# Side-chain mutations in a minibinder for hydrogenase 1 maturation protease

The binder covers a mostly helical surface of hydrogenase 1 maturation protease from Alteromonadaceae. Two stretches of the target lie side by side there, displaying leucines, threonines and tyrosines among a few charged residues. The 69-residue minibinder meets them with its first and third helices.

Target sequence: MLSVETTPPIDQIKNAAKRYAIIGVGNLLQRDDGVGVHAVRAMQPLLKSYSNVSCIDAGTLSYELLEWVASSDHTIVIDAAYMRCSPGTVRVFEDEAIADQFKQATTHSVHQITLRDTLLTSQTLYSKPSAVTLIGVEPEAIEWGTSLSPKVNAALSSIIDIAFACLSSDDVQAYKPATQKEAR

Starting binder sequence: QDLYFDFEYFFRLFFRIVYDFRNGKNLDVLAEKVEKALEILEKNKDKSPGVAFLFRLYKRLYKKVKKRQ

Predicted structure:
């Protein structure tokens, strides 16, 4: 979905007028459920010099996701998601497309706030809600363990590249939502 | 007492009220639910940053409910 023109080099994310959050969500002790956390931990040293970018290992602390969405202009969330794809598939969803994809709550973790809930809350409570991007990764194995499955592990470089592309362009067209800006 | 369990309850309740608010449910009922939650959260907001955040979040929701009411 991303075009070459919408994936500029990382040095173009120095737009100091916007605050970005990249958030890894998931449980490192549940194999592929930790893919978001693995991705952001790999990205953190690469993004330290950008004062307008926060790169967060949120783990399973559901309120941290909502807190970061509330304080950022654009939030990129990386998480394992059941998308009815082959394992290791990576998809990008923007704003309303997140709600459409996950009409039922994501069920791989019983205690997590879904992105749908977070998006609706942000749109309801704030006059200028964060734009939200989901980088969803289809899991192969969610079970006790610390290692990613081979297929999900092989997707890490793509996940990271997509996340960087989201930081470098306001016009990312991974999935085009129909929704316009919301009233507060 | 399990404070973590109480957090999950209030988070689930919060999102349920947000859904009901967006779908035009009875605002008097929603305001009452938020008021009761705020009473409990206020008594507990100093116990952790998470409870303090949730209290602020419910306060913001209350303002939205009252403004529409």
């Amino acid at each position: 979905m991303l075009s070459v023109e919408t994936t500029p080099p990382i040095d173009q994310i120095k737009n100091a007028a916007k605050r970005y959050a990249i958030i890894g969500v998931g449980n490192l002790l549940q194999r592929d459920d930790g893919v978001g956390v693995h991705a952001v931990r790999a990205m953190q040293p690469l993004l330290k010099s950008y004062s307008n970018v926060s790169c967060i290992d949120a783990g399973t602390l559901s309120y941290e996701l909502l807190e970061w969405v509330a304080s950022s202009d654009h939030t990129i969330v990386i998480d394992a998601a059941y998308m009815r794809c082959s394992p290791g598939t990576v998809r990008v969803f923007e704003d309303e497309a997140i709600a459409d994809q996950f009409k039922q709550a994501t069920t791989h973790s019983v205690h997590q706030i879904t992105l749908r809930d977070t998006l609706l809350t942000s749109q309801t409570l704030y006059s200028k809600p964060s734009a939200v991007t989901l980088i969803g990764v289809e899991p192969e194995a969610i079970e006790w363990g610390t290692s990613l499955s081979p297929k999900v592990n092989a997707a890490l470089s793509s996940i990271i590249d997509i996340a960087f592309a989201c930081l470098s362009s306001d016009d990312v067209q991974a999935y085009k939502p129909a929704t316009q800006k919301e009233a507060r | 007492q399990d404070l973590y369990f109480d957090f999950e309850y209030f988070f689930r309740l919060f999102f349920r009220i947000v859904y009901d608010f967006r779908n035009g449910k009875n605002l008097d009922v929603l305001a009452e639910k938020v008021e009761k939650a705020l009473e409990i959260l206020e008594k507990n907001k100093d116990k952790s940053p998470g409870v303090a955040f949730l209290f602020r979040l419910y306060k913001r929701l209350y303002k939205k409910v009252k403004k529409r009411q």

All structures and binding effects are computed, not measured. Each variant is built from the running best and compared with it. Mutations always refer to the binder.

## The Leu120–Leu125 patch and the Tyr63 end

The first variant, Val18Ile + Lys64Val, is predicted to improve binding. Val18 touches only the target's Thr124, whereas isoleucine, one carbon larger, also reaches Leu120, Thr121 and Leu125. Val64 keeps the lysine's contact with target Leu125 without placing a charge beside it. The binder's Arg22 also gains a hydrogen bond to target Gln123. Better filling of this largely nonpolar patch is a plausible cause, although the two mutations cannot be separated. Both are carried forward.

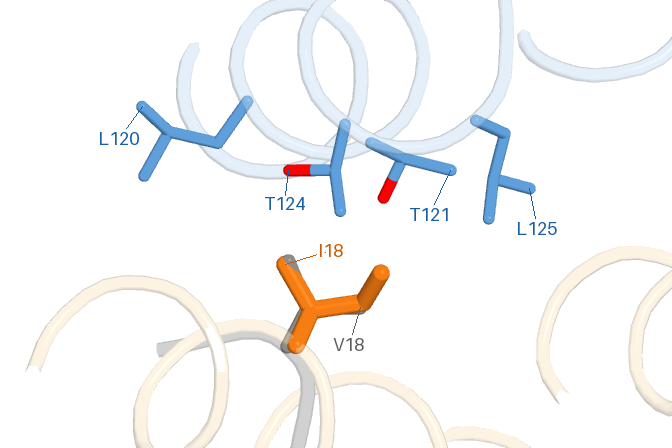
Val18Ile beside target Leu120, Thr121, Thr124 and Leu125, with the old side chain in gray, the new one in orange and target residues in blue. The close-ups each come from a single predicted structure, whose polar contacts are dashed; the text follows the consensus of the predictions, so the two can differ.

With Phe11Leu + Tyr19Arg + Lys47Arg + Gly50Ala, predicted binding improves. On helix 1, Arg19 replaces a hydrogen bond to target Asp117 with a salt bridge, and on helix 3, Ala50 adds a methyl group against target Tyr63. These gains may outweigh the loss at position 11, where phenylalanine lies against target Tyr63, Leu66 and Ile113 but leucine only grazes Ser62 and Leu66. Arg47 stays clear of the target. This variant becomes the running best.

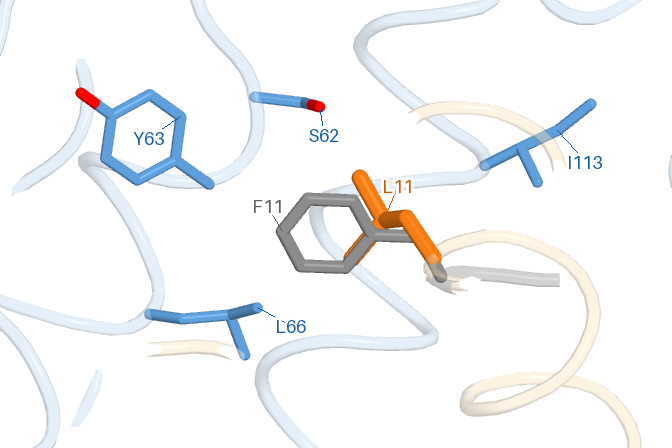
Phe11Leu with target Ser62, Tyr63, Leu66 and Ile113.

Given Phe7Met + Ile18Glu + Arg22Gln, affinity will probably fall sharply. The complex can no longer be modelled reliably, so the new contacts are unknown. In the running best, Phe7 rests on target Tyr63 and Arg22 hydrogen-bonds to Gln123 and Thr124. Glutamate at position 18 would put a charge between the target's Leu120 and Leu125, which is likely to be costly.

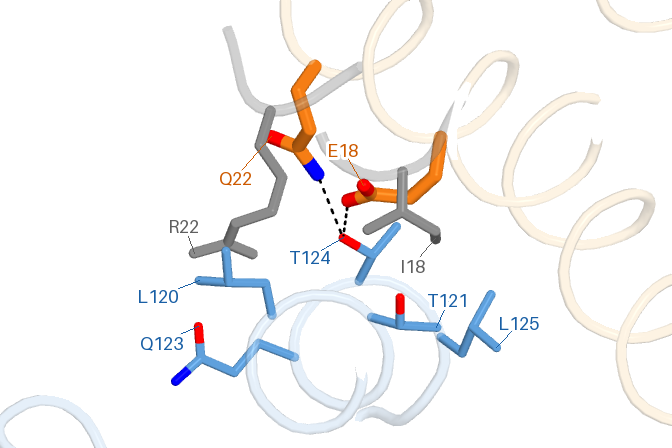
Ile18Glu and Arg22Gln with target Leu120, Thr121, Gln123, Thr124 and Leu125.

## Around Leu66 and Glu67

Ala50Lys + Phe53Glu yields a looser predicted binder than the running best. Lys50 still touches target Tyr63, but Glu53 gives up the phenylalanine's contact with Leu66 and merely brushes Glu67, a residue of like charge. The binder's Arg60 also loses its hydrogen bond to the backbone of target Leu125. Trading a ring for an acid seems ill suited to this spot.

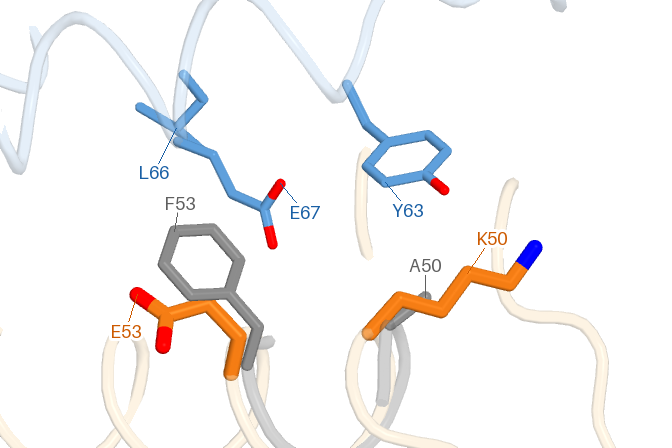
Phe53Glu and Ala50Lys with target Tyr63, Leu66 and Glu67.

For Phe15Trp + Ala50Glu + Phe53Leu, the predicted consequence is much worse binding. Phe15 and Phe53 approach target Leu66 from different helices, and neither replacement reaches it. Trp15 lies against Thr114 and Asp117, Leu53 keeps only Glu67, and Glu50 remains against Tyr63. Uncovering Leu66 from both sides may explain the size of the loss.

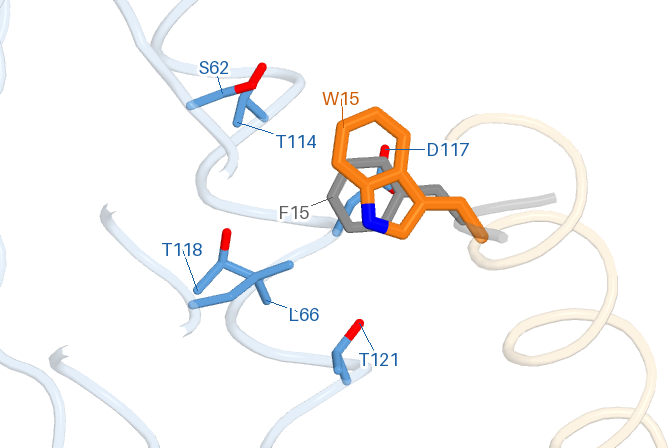
Phe15Trp with target Ser62, Leu66, Thr114, Asp117, Thr118 and Thr121.

## From Asp117 to Thr124

With Phe7Met + Ile18Tyr + Arg19Lys, computed binding weakens greatly, and no dependable binding mode emerges. Lysine keeps the charge that pairs with target Asp117, but tyrosine may be too bulky for the space Ile18 fills. Phe7Met also appears in the earlier variant with Glu18, so loss of the ring against target Tyr63 is another candidate.

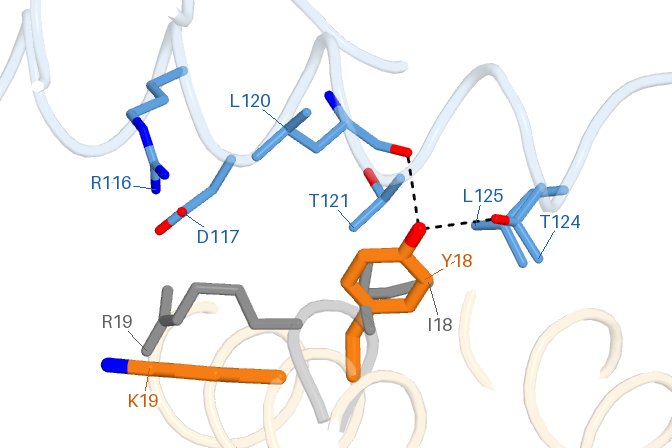
Ile18Tyr and Arg19Lys with target Arg116, Asp117, Leu120, Thr121, Thr124 and Leu125.

Phe7Tyr + Ile18Leu + Phe21Tyr + Val64Tyr is expected to lower affinity substantially. Leu18 touches the same target residues as isoleucine, Tyr21 stays against Thr124, and Tyr64 even adds a hydrogen bond to the backbone of Leu125. However, Tyr7 leaves target Tyr63, and the binder's Arg22 loses its bond to Gln123. These modest changes do not fully account for so large a drop.

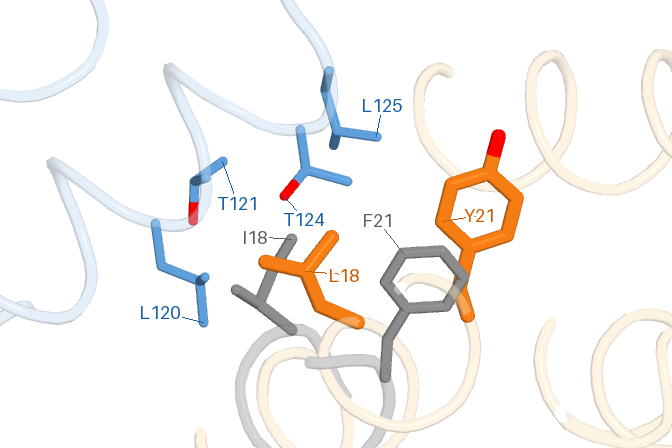
Ile18Leu and Phe21Tyr with target Leu120, Thr121, Thr124 and Leu125.

## The rim from Gln123 to Tyr126

The variant carrying Phe14Pro + Arg22Ile + Ala50Ile + Arg60Met is predicted to bind far more loosely than the running best. Its position on the target is uncertain. Proline probably distorts helix 1 where Phe14 meets target Thr121, and Ile50 adds bulk beside Tyr63. Neither Ile22 nor Met60 has a side chain that can donate the hydrogen bonds the arginines make to this rim.

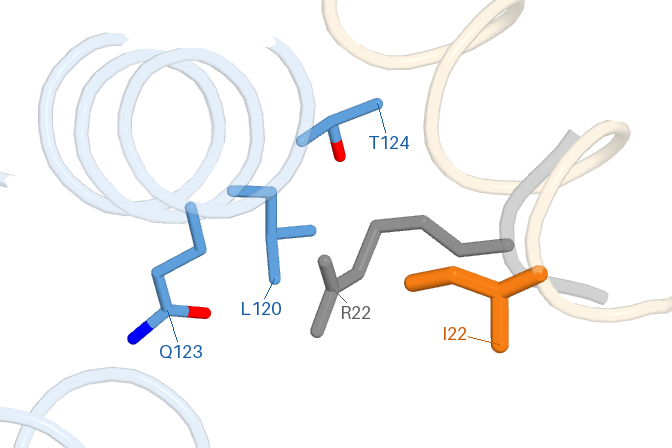
Arg22Ile with target Leu120, Gln123 and Thr124, the variant laid onto the earlier design's pose.

The modelled effect of Phe7Tyr + Arg22Leu + Arg60Trp is a large loss of binding, again without a trustworthy complex. Besides altering the ring beside target Tyr63, this variant removes both rim arginines. Each lays its long side chain along a target leucine, Leu120 or Leu125, and offers hydrogen bonds from its tip. The replacements probably cannot reproduce this combination.

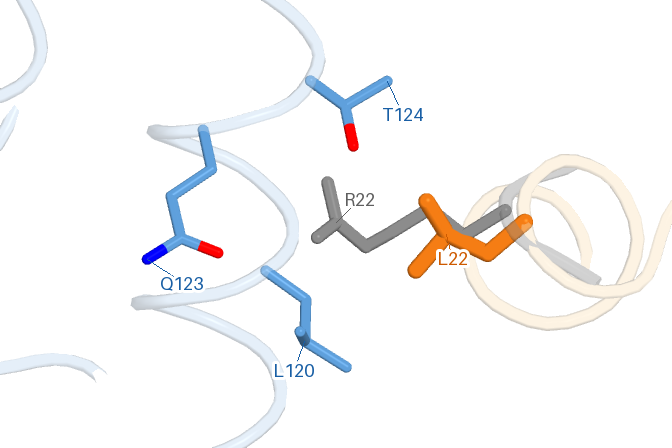
Arg22Leu with target Leu120, Gln123 and Thr124, the variant superimposed on the earlier design's pose.

With Arg12Val + Leu57Tyr + Arg60Trp, predicted binding weakens severely, and the binder cannot be placed with confidence. Arg12 makes no lasting contact in the running best, whereas Leu57 touches target Leu66 and Arg60 engages Leu125 and Tyr126. Two large rings on successive turns of helix 3 may crowd this surface, even with Arg22 intact.

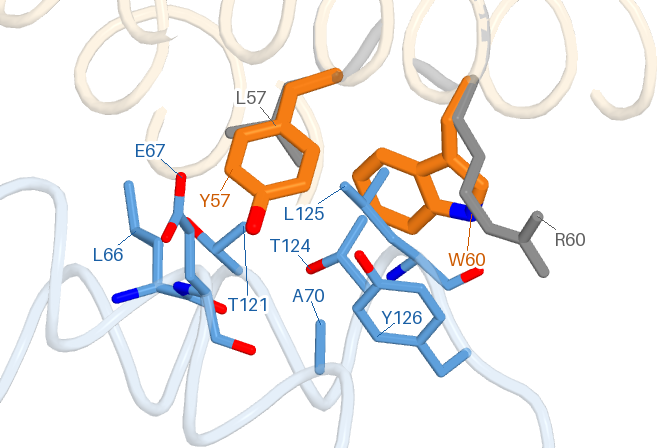
Leu57Tyr and Arg60Trp, laid onto the earlier design's pose, with target Leu66, Glu67, Ala70, Thr121, Thr124, Leu125 and Tyr126.

Given Leu11Val + Phe15Tyr + Arg22Leu, affinity will probably decrease steeply. Val11 falls out of contact, and Tyr15, like Trp15, keeps target Asp117 but loses Leu66. Leu22 still touches Leu120 but cannot hydrogen-bond to Gln123 or Thr124. Elsewhere, the binder's Ile18 loses Leu120, Arg60 loses its backbone bond, and Arg19 comes close to the like-charged target Arg116. The whole interface appears to loosen.

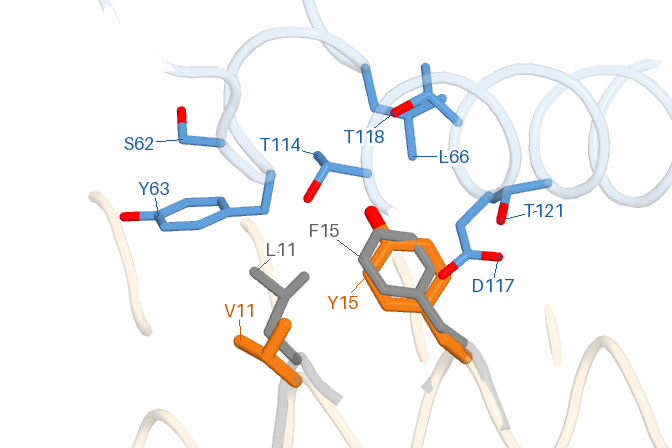
Phe15Tyr and Leu11Val with target Ser62, Tyr63, Leu66, Thr114, Asp117, Thr118 and Thr121.

Arg22Leu + Arg60Gln + Val64Tyr produces a much looser predicted binder. Leu22 again keeps only target Leu120, and the shorter Gln60 skims Leu125 and Tyr126 without the backbone hydrogen bond. Tyr64 spreads over Thr124 and Leu125, while the binder's Arg19 again nears target Arg116. The added aromatic contact apparently cannot make up for the lost polar ones.

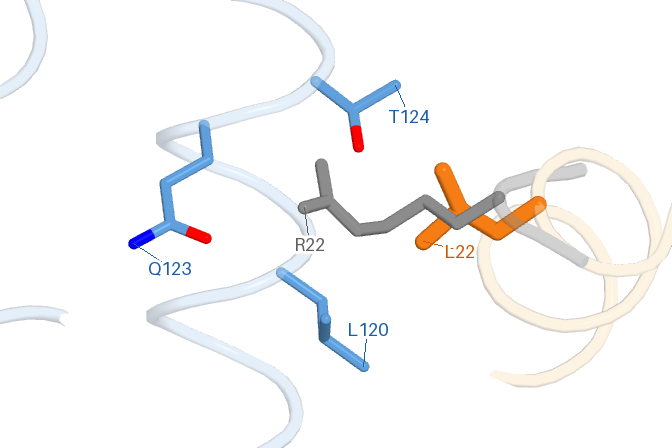
Arg22Leu with target Leu120, Gln123 and Thr124.

## Across both contact helices

For Phe14Leu + Lys43Arg + Pro49His, the prediction is improved binding. Pro49, near the start of helix 3, does not engage the target, whereas histidine hydrogen-bonds to Glu67. Leu14 touches target Thr121 more lightly than phenylalanine does, and Arg43 stays off the interface. The binder's Leu11 now meets Tyr63, Leu57 shifts from Leu66 to Leu125, and Val64 eases away from Leu125. The new hydrogen bond is an attractive explanation, though it is not tested alone. All three mutations join the running best.

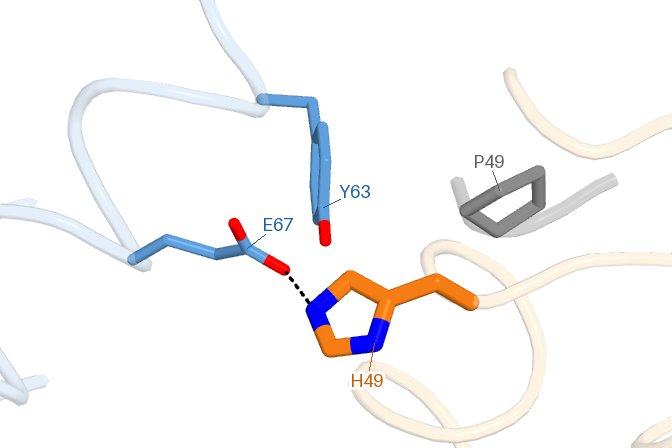
Pro49His with target Tyr63 and Glu67.

With Phe15Trp + Ile18Val + Asn26Asp + Asp46Glu, modelled binding weakens. Trp15 once more loses target Leu66, and Val18 keeps Leu120, Thr121 and Thr124 but falls short of Leu125. The binder's Leu11 loses Tyr63 and Arg22 loses Gln123, although Leu57 regains Leu66. Positions 26 and 46 lie off the interface, so poorer fit along helix 1 is the likelier cause.

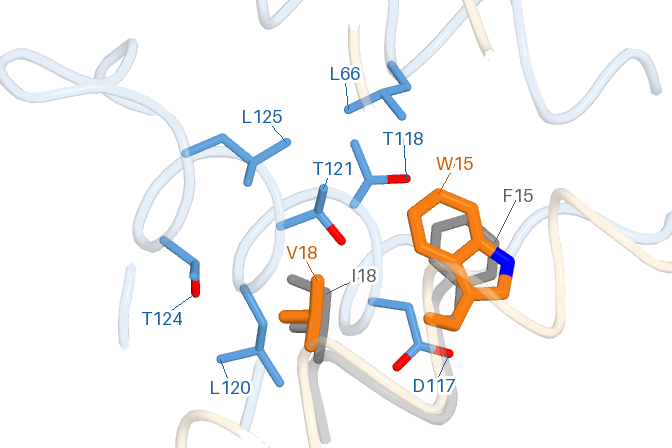
Phe15Trp and Ile18Val with target Leu66, Asp117, Thr118, Leu120, Thr121, Thr124 and Leu125.

Leu11Glu + Arg19Thr + Arg60Tyr + Leu61Met is expected to reduce affinity greatly. Thr19 forfeits the salt bridge to target Asp117, and Glu11 makes only glancing contact with Ser62 and Tyr63. Tyr60 still covers Leu125 and Tyr126 but lacks the backbone hydrogen bond, while Met61 preserves the contact with Leu125. The binder's Arg22 also loses Gln123. Polar interactions thus disappear on both helices, which may explain the result.

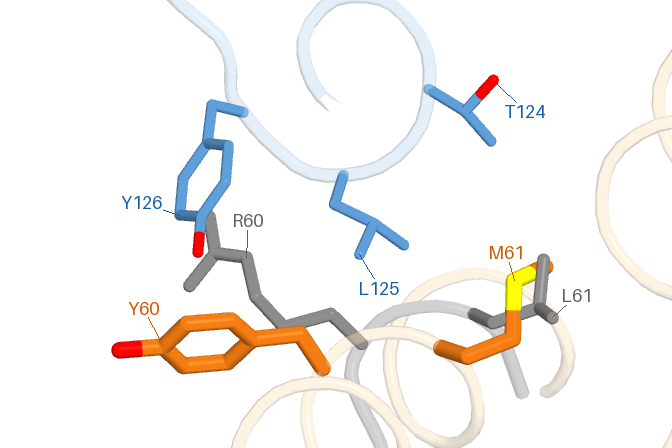
Arg60Tyr and Leu61Met with target Thr124, Leu125 and Tyr126.

The variant with Phe7Tyr + Phe21Tyr + Arg22Lys is predicted to bind more loosely than the running best. The tyrosines retain their contacts with target Tyr63 and Thr124. Lys22 keeps the positive charge and touches Leu120, yet bonds to neither Gln123 nor Thr124, suggesting that arginine's broad guanidinium group matters beyond its charge. The binder's Phe15 and Phe53 also lose Leu66 and Ala70, respectively.

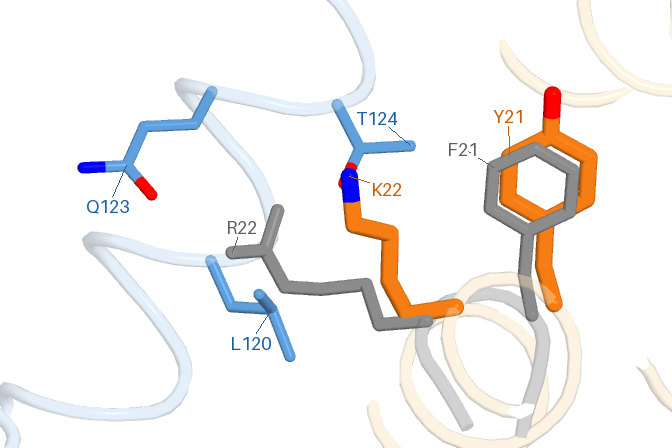
Arg22Lys and Phe21Tyr with target Leu120, Gln123 and Thr124.

The computed consequence of Phe15Glu + Arg22Asp + Phe53Tyr + Val64Glu is far worse binding, with no reliable arrangement of the two chains. Glu15 would face the like-charged target Asp117, Asp22 cannot donate the arginine's hydrogen bonds, and Glu64 would sit near Leu125. These acids could mask any effect of the hydroxyl added to Phe53, whose ring lies against target Tyr63, Leu66, Glu67 and Ala70.

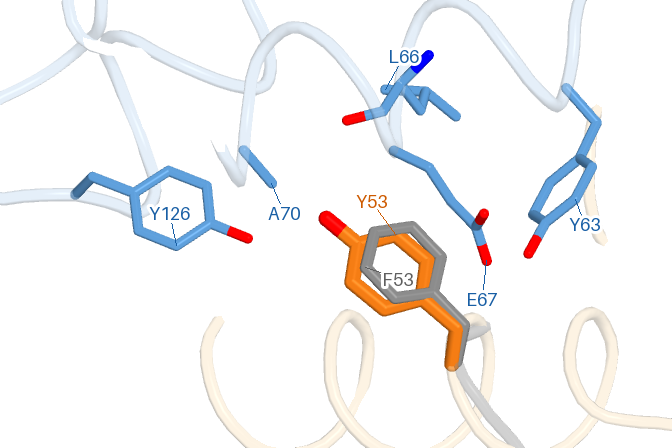
Phe53Tyr with target Tyr63, Leu66, Glu67, Ala70 and Tyr126, the variant laid onto the earlier design's pose.

## What the target wants from a binder

The best design overall combines Val18Ile + Lys64Val, Phe11Leu + Tyr19Arg + Lys47Arg + Gly50Ala and Phe14Leu + Lys43Arg + Pro49His. It is predicted to bind far better than the starting design, and its interface is modelled with confidence.

Final binder sequence: QDLYFDFEYFLRLLFRIIRDFRNGKNLDVLAEKVEKALEILERNKDRSHAVAFLFRLYKRLYKVVKKRQ

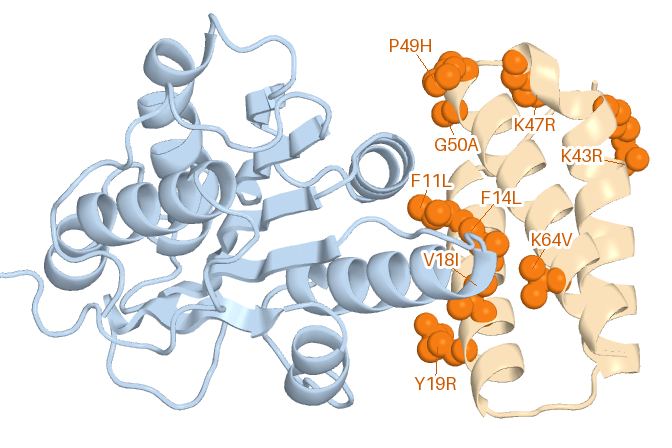
The final complex, with the target in pale blue, the binder in pale orange and side chains that differ from the start as orange spheres.

Because mutations come in groups, each preference is an inference. The predictions favor a nonpolar center, with the binder's Ile18 between target Leu120 and Leu125, Phe15 and Phe53 on Leu66, Phe21 on Thr124, and Leu57 and Leu61 on Leu125. Around target Tyr63, they favor Phe7, Leu11 and a small Ala50.

At the edges, they favor hydrogen-bond donors: the binder's Arg19 for target Asp117, His49 for Glu67, Arg22 for Gln123 and Thr124, and Arg60 for the Leu125 backbone. Every variant that replaces Arg22 or Arg60 has weaker predicted binding, even with lysine at position 22.

The predictions argue against acidic side chains at binder positions 11, 15, 18, 53 and 64, against proline in the middle of helix 1, and against tyrosine or tryptophan in place of the residues that already cover the nonpolar center.